The binder covered a largely helical surface of a Bacillus late competence development protein of the ComFB family, together with the loop leading out of one of those helices. The patch mixed hydrocarbon side chains with amides and charged groups. The binder was an antibody Fv, numbered here sequentially along each chain. Every structure and effect on binding below came from a prediction model and is at best an educated guess, since nothing was measured.

Target sequence: MLVNAKEAVMEELFNQYIDQLNMSCLCSRCKEDVLALALNAVKPKYVTDKSKLAYIKAELVDKQKNTSMLVTLAEAARRVNENPHCEQHKKGRG

Starting antibody: VH: EVQLVESGGGLVQPGGSLRLSCAASGFTFSTYGMSWVRQAPGKGPEWVANIKAADGRTHYVDSVKGRFTISRDNAKNSLYLQMNSLRAEDTAVYYCARESGFLTYIDYWGQGTLVTVSS VL: DIQMTQSPSSLSASVGDRVTVTCRASEFINLFLNWYQQKPGKAPKVLIYAADRLESGVPSRFSGSGSGTDFTLTISSLQPEDFATYYCQQTLKRPWTFGQGTKLEIK

Backbone model:
Amino acid sequence: MLVNAKEAVMEELFNQYIDQLNMSCLCSRCKEDVLALALNAVKPKYVTDKSKLAYIKAELVDKQKNTSMLVTLAEAARRVNENPHCEQHKKGRG
Amino acid sequence: EVQLVESGGGLVQPGGSLRLSCAASGFTFSTYGMSWVRQAPGKGPEWVANIKAADGRTHYVDSVKGRFTISRDNAKNSLYLQMNSLRAEDTAVYYCARESGFLTYIDYWGQGTLVTVSS
Amino acid sequence: DIQMTQSPSSLSASVGDRVTVTCRASEFINLFLNWYQQKPGKAPKVLIYAADRLESGVPSRFSGSGSGTDFTLTISSLQPEDFATYYCQQTLKRPWTFGQGTKLEIK
Repeated sequence: MLVNAKEAVMEELFNQYIDQLNMSCLCSRCKEDVLALALNAVKPKYVTDKSKLAYIKAELVDKQKNTSMLVTLAEAARRVNENPHCEQHKKGRG
Repeated sequence: EVQLVESGGGLVQPGGSLRLSCAASGFTFSTYGMSWVRQAPGKGPEWVANIKAADGRTHYVDSVKGRFTISRDNAKNSLYLQMNSLRAEDTAVYYCARESGFLTYIDYWGQGTLVTVSS
Repeated sequence: DIQMTQSPSSLSASVGDRVTVTCRASEFINLFLNWYQQKPGKAPKVLIYAADRLESGVPSRFSGSGSGTDFTLTISSLQPEDFATYYCQQTLKRPWTFGQGTKLEIK
């Protein structure tokens, strides 16, 4: 199987630190928009061996290594906060 | 241009009540978390309470739980702190504070309003 | 609660000096450490957030470093307007606690 190991790690960091991301909207679209922006801003880590995925996830959640992914998440959250694309916020464009 | 203007401070006896207000302007108030931070004379700041933008969830430092209530009115661009059962140790300058839309920190502070609790 | 301990409590320095202030957290706070400057009679103002990020409009002579529990604020060349009290703050866990402050005086 082919999987991007950073998808699971980024989602885990997002859930762990969501309170500190200061999102203005917590709807599913805004959460997905944050994750998409963050994942597109990092190099993917594709693996084909499910047994290696656990080792890569452990390495990526090392507290020194996850700092850059956390800042990337925070930058993504800031961008969504400034320009949310969920239906509630799109309707107010004047 | 971000402006936060506190009001409602004054002298009150122990056990009394006071309501602080903060008028916000220069930004979209409803999208920012807000805090109250106090600073007793000669001391460092102390975070008191906050209210989140997305869900309105509130949090308090233990010393004020059950006595203080933070609230906001997004239609009026206003933040409030209802303070009941006031004690001498609540004497401080109270700052209205805006939480950053990035990682958690306070990016703007008002000039503060003085609350004095004494007999 | 996470206790924040600053050192020194006060220091005197001359214009042009490099000064450092340290802040220690009682437990791991990742990068959730902010630095504020407060001048007498004024509200605090943010200088550094996320341990080492400079807030817009803050002079580049200010810098932050550290992660985890030990953090440092550095002023590379002290100016007369830097005469103030400096506070660190953690924002990983509520209550968001401040250090006791470092008063910087000019000789």

At the outset, heavy-chain CDR-H3 hydrogen-bonded to target Q20 and N22 and lay against A74, E75 and R78. The light-chain loops covered target Y17, T67 and L70, and both chains reached target D19. This design was the first running best.

The first mutant, light-chain R94Y in CDR-L3, scored level with the start and was set aside. The arginine had formed a salt bridge with target D19, whereas the tyrosine made no lasting contact. Heavy-chain K52 also lost its bonds to D19, but heavy-chain R57 paired with that aspartate instead, which may have compensated.

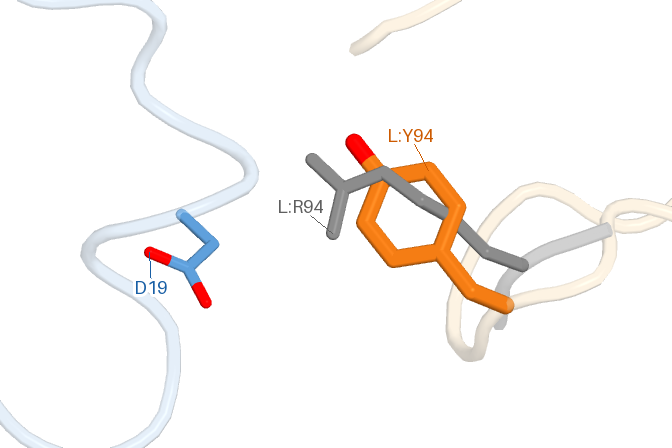
Light-chain R94Y beside target D19, with the old side chain gray, the new one orange and target residues blue, as in all the close-ups. The close-ups each come from a single predicted structure, whose polar contacts are dashed; the text follows the consensus of the predictions, so the two can differ.

With light-chain F32H in CDR-L1, the modelled interaction became far weaker. The phenylalanine had rested against target Y17, Q20 and L70, and with histidine the model could not place the antibody reliably. A polar ring was probably a poor match for this largely greasy spot.

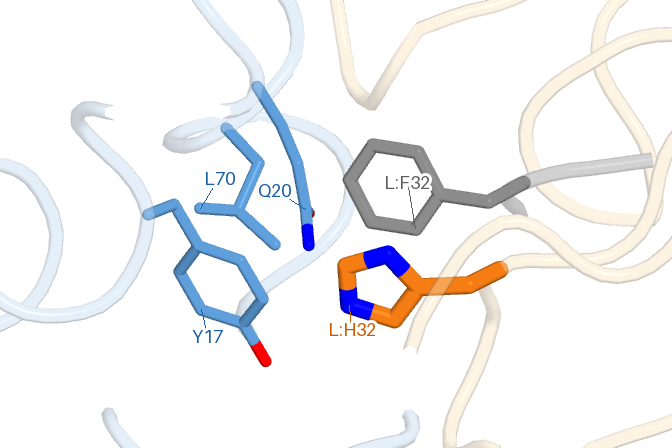
Light-chain F32H with target Y17, Q20 and L70.

Heavy-chain T104I in CDR-H3 left predicted binding about unchanged and was not kept. Isoleucine preserved the backbone-to-backbone hydrogen bond with target Q20 and replaced the threonine's other bonds to Q20 and N22 with packing. Heavy-chain E99 picked up a bond to N22, so the threonine hydroxyl appeared dispensable.

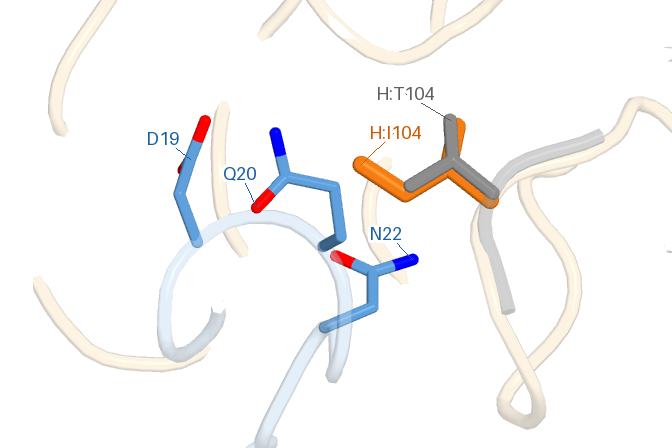
Heavy-chain T104I with target D19, Q20 and N22.

Heavy-chain A54V/G101S/F102I scored below the running best. In CDR-H2, alanine had fitted against target S24, C25 and L26, but valine reached only S24. In CDR-H3, the new serine and isoleucine both leaned on target R78, while the phenylalanine's contacts with N22, A74 and E75 disappeared. Thinner packing at either site could have been responsible.

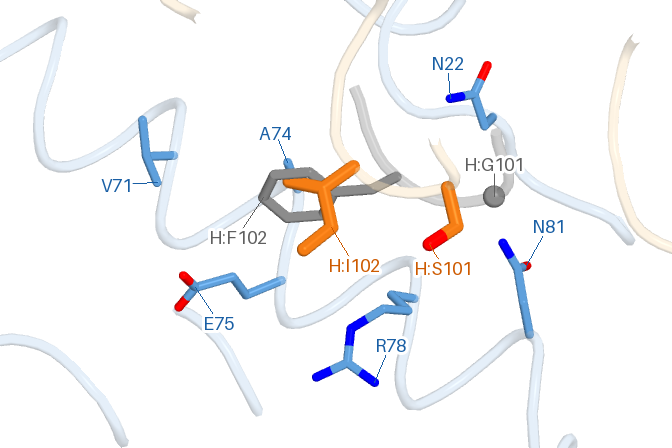
Heavy-chain F102I/G101S with target N22, V71, A74, E75, R78 and N81.

Heavy-chain G33A in CDR-H1 made the antibody more likely to bind, by the model, and became the running best. Glycine had made no persistent contact, and alanine only grazed target N22. Elsewhere, heavy-chain E99 gained a bond to N22 as F102 lost one, and heavy-chain F102 and L103 settled against target V71 and L70, respectively. Alanine restricts a backbone more than glycine does, so it may have acted indirectly by steadying the loops.

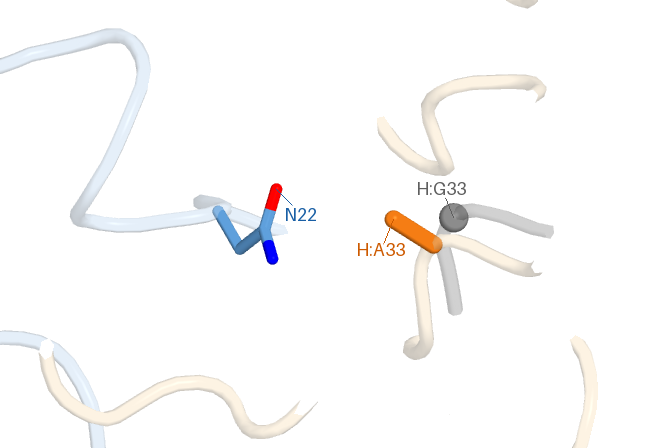
Heavy-chain G33A beside target N22.

On that background, light-chain T91L/L92S/R94E was expected to hurt binding. Light-chain positions 91 and 92 both bonded to target Q20 through their backbones, but glutamate put a negative charge near target D19, where arginine had formed a salt bridge. Heavy-chain R57 again replaced K52 as a salt-bridge partner for D19. Repulsion was a plausible cause, although the other mutations could have contributed.

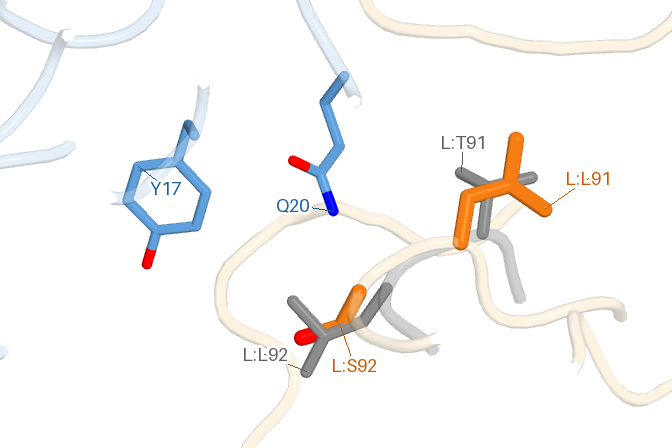
Light-chain L92S/T91L with target Y17 and Q20.

Light-chain F32Y scored far below the running best. Tyrosine touched the same target residues as phenylalanine, Y17, Q20 and L70, while heavy-chain F102 and L103 lost their packing on target V71 and L70. The contacts hardly explained so large a drop. As with histidine, the cost may have come from burying a polar group, here a hydroxyl.

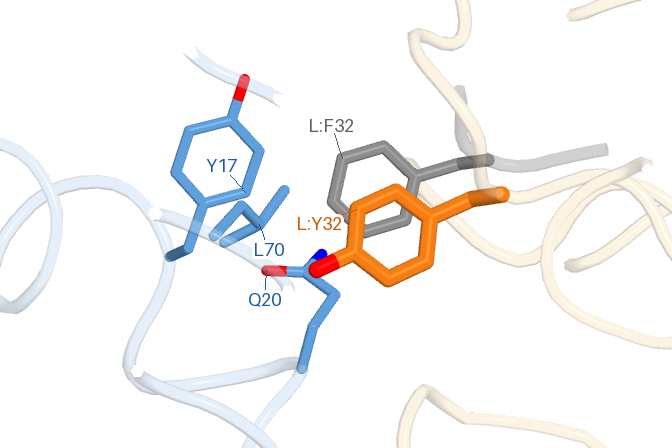
Light-chain F32Y with target Y17, Q20 and L70.

Heavy-chain S100Q/G101E with light-chain L31G made binding much less likely, by the model, and no dependable complex emerged. Previously, the serine backbone had bonded to target N22, the glycine had skimmed L21, N22, A74 and R78, and the CDR-L1 leucine had covered T67 and L70. Crowding in CDR-H3 and the loss of the leucine's hydrophobic surface were both possible causes.

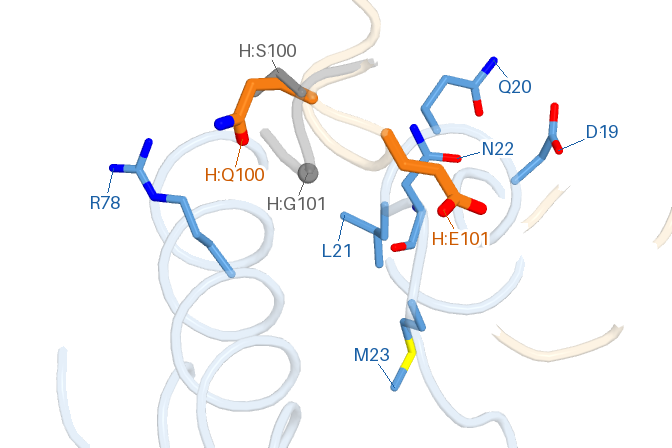
Heavy-chain G101E/S100Q, laid onto the earlier design's pose, with target D19, Q20, L21, N22, M23 and R78.

The modelled interaction weakened with heavy-chain G101I/T104Y and light-chain L92F. Each larger side chain found something to touch: isoleucine met target R78 and N81, tyrosine Q20 and N22, and phenylalanine Y17 and Q20. However, the threonine's hydrogen bonds to the Q20 backbone vanished, as did the bonds from heavy-chain K52 to target D19. The added bulk seemed to have displaced useful polar contacts.

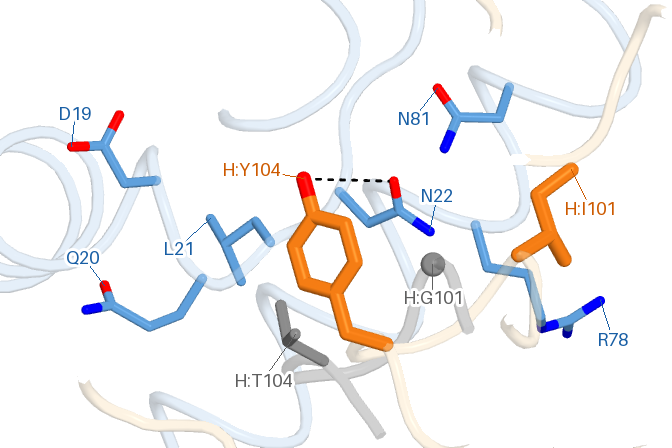
Heavy-chain G101I/T104Y with target D19, Q20, L21, N22, R78 and N81.

Light-chain L92I scored above the running best and took its place. Isoleucine kept the backbone bond to target Q20 and added packing against Y17, while neighbouring light-chain T91 gained its own backbone bond to Q20. Some packing on target V71 was lost. Branching close to the backbone may have helped hold CDR-L3 in a suitable shape.

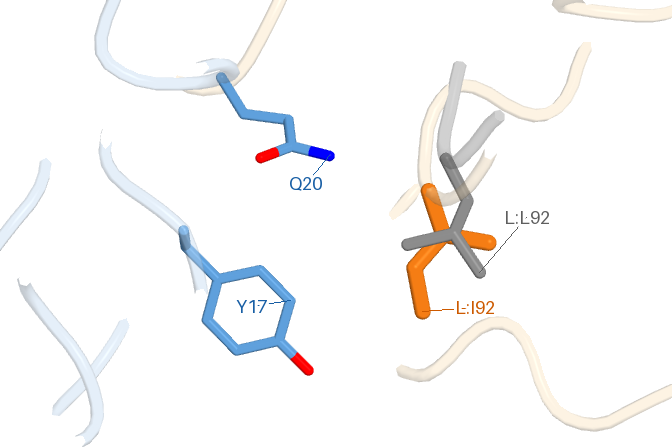
Light-chain L92I with target Y17 and Q20.

Next, heavy-chain K52R/S100D with light-chain F28I was predicted to hurt binding. Arginine kept the salt bridge to target D19 but lacked the lysine's hydrogen bonds to N22 and the D19 backbone. The aspartate paired with target R93, the serine's backbone bond to N22 was gone, and the isoleucine found target Q64. Heavy-chain E99 also let go of N22, suggesting that the new peripheral contacts did not repay the disruption around that asparagine.

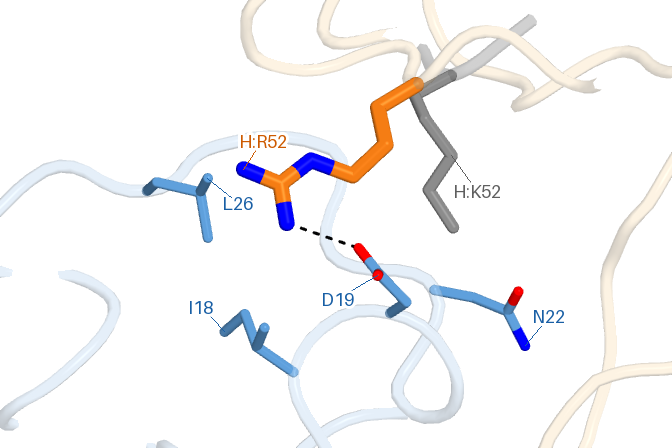
Heavy-chain K52R with target I18, D19, N22 and L26.

Heavy-chain G101Q/L103Q with light-chain T91Y fell far below the running best, and the model settled on no convincing arrangement. The glycine had made only glancing contacts, but the leucine had covered target L70 and A74, and both it and the threonine had bonded to Q20 through their backbones. A polar amide on the hydrophobic patch, or a bulky ring beside Q20, could have upset the fit.

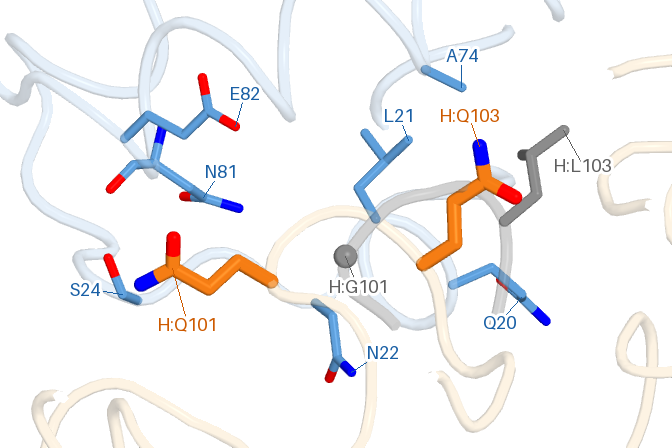
Heavy-chain L103Q/G101Q with target Q20, L21, N22, S24, A74, N81 and E82.

For heavy-chain K52R/E99S with light-chain F32D, the modelled interaction was much weaker, and the antibody's position was again uncertain. The mutations altered the lysine that held target D19 and N22, removed the glutamate that bonded to N22, and put a charge against Y17 and L70. The earlier results at light-chain position 32 made the aspartate a strong suspect, though it was not tested alone.

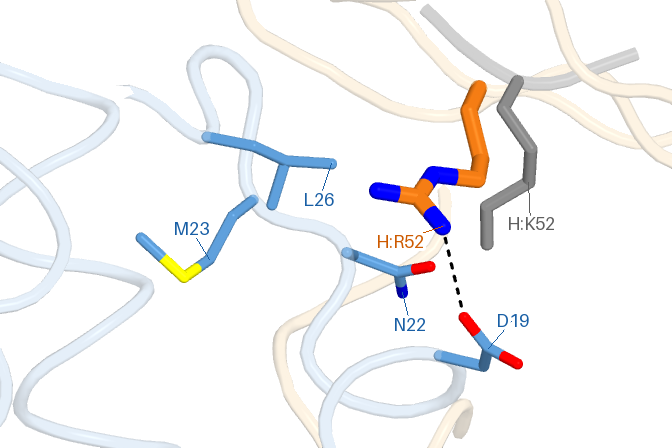
Heavy-chain K52R with target D19, N22, M23 and L26.

Heavy-chain D55Y/G101S/L103V left the antibody less likely to bind, by the model. Tyrosine in CDR-H2 packed against target L26, which aspartate had only brushed, and serine remained as marginal as glycine. Valine lost the leucine's backbone bond to target Q20 and its contact with L70, and scarcely reached A74. It was probably too short for this patch.

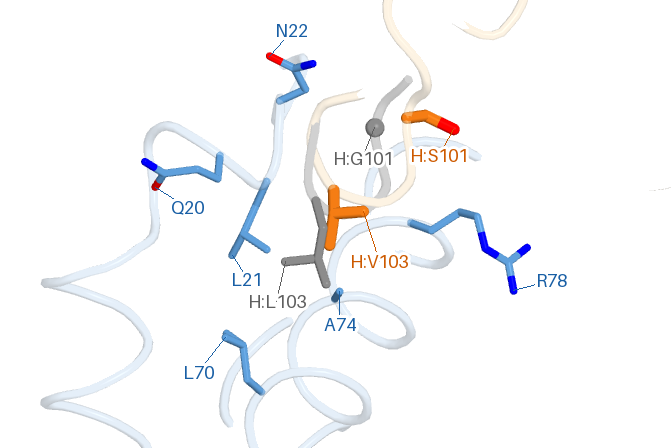
Heavy-chain L103V/G101S with target Q20, L21, N22, L70, A74 and R78.

Heavy-chain T31K/G101Q with light-chain R53H strengthened the modelled interaction and became the running best. The CDR-H1 lysine kept the threonine's contact with target S24 and reached farther, bonding to the N81 backbone and forming a salt bridge with E87. Glutamine packed against N81, while the CDR-L2 histidine traded the arginine's salt bridge with target E75 for packing on V71. No mutation could be credited alone, but the result suggested that G101Q had not by itself caused the earlier collapse.

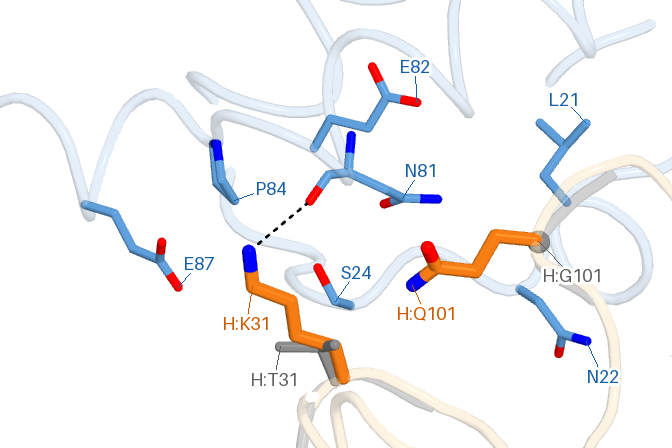
Heavy-chain G101Q/T31K with target L21, N22, S24, N81, E82, P84 and E87.

Light-chain F32L/I92L/R94Y scored about the same as the running best, which stayed in place. Leucine at position 32 held on to target Y17 and Q20 but not L70, and leucine at position 92 reproduced the isoleucine's contacts. Tyrosine replaced the salt bridge to target D19 with a hydrogen bond and packing. In this combination, at least, light-chain position 32 did not need an aromatic ring, which fitted the idea that it mainly needed to be nonpolar.

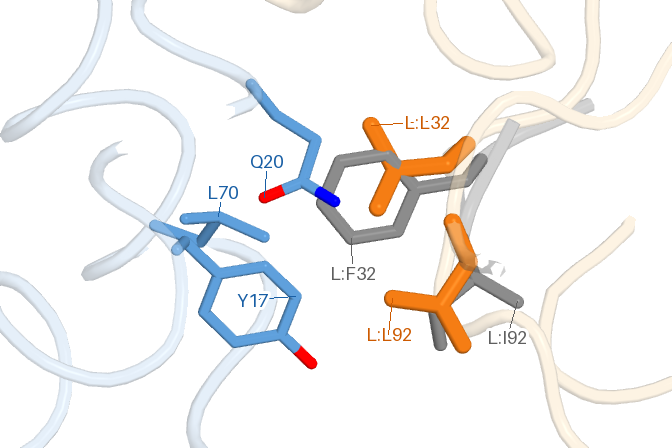
Light-chain F32L/I92L with target Y17, Q20 and L70.

The best design overall carried heavy-chain T31K/G33A/G101Q and light-chain R53H/L92I. It scored far above the start, and its interface was predicted with confidence.

Final antibody: VH: EVQLVESGGGLVQPGGSLRLSCAASGFTFSKYAMSWVRQAPGKGPEWVANIKAADGRTHYVDSVKGRFTISRDNAKNSLYLQMNSLRAEDTAVYYCARESQFLTYIDYWGQGTLVTVSS VL: DIQMTQSPSSLSASVGDRVTVTCRASEFINLFLNWYQQKPGKAPKVLIYAADHLESGVPSRFSGSGSGTDFTLTISSLQPEDFATYYCQQTIKRPWTFGQGTKLEIK

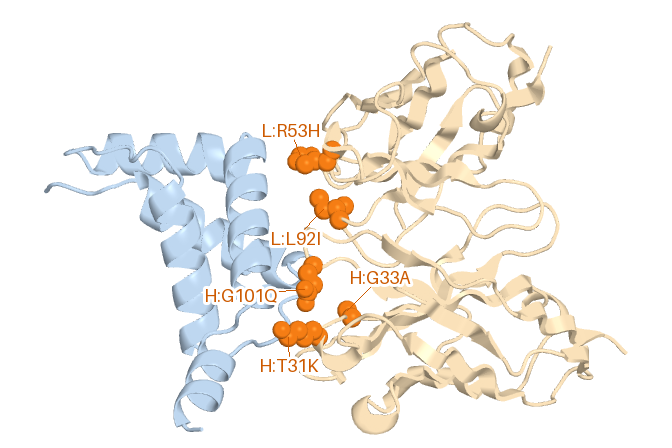
The whole final complex, with the target pale blue, the binder pale orange and the side chains that differ from the start shown as orange spheres.

The predictions favored a binder that covered target Y17, L70 and A74 with nonpolar side chains. That meant phenylalanine, or possibly leucine, at light-chain 32, isoleucine at light-chain 92, leucine at light-chain 31 and heavy-chain 103, and phenylalanine at heavy-chain 102. Beside this patch, target Q20 and N22 took hydrogen bonds from CDR-H3, largely through its backbone, with CDR-L3 also holding Q20. Lysine at heavy-chain 52 linked target D19 and N22, and alanine suited heavy-chain 33 and 54. At the rim, the favored combination placed a lysine near target E87, a glutamine against N81 and a histidine on V71, while the arginine at light-chain 94 could give way to tyrosine.

The clearest thing to avoid, by the model, was a polar or charged side chain at light-chain 32. Less certainly, because those mutations came in groups, the predictions also disfavored a negative charge near target D19, a shorter or polar residue at heavy-chain 103, and bulk that disturbed the hydrogen bonds around target Q20 and N22.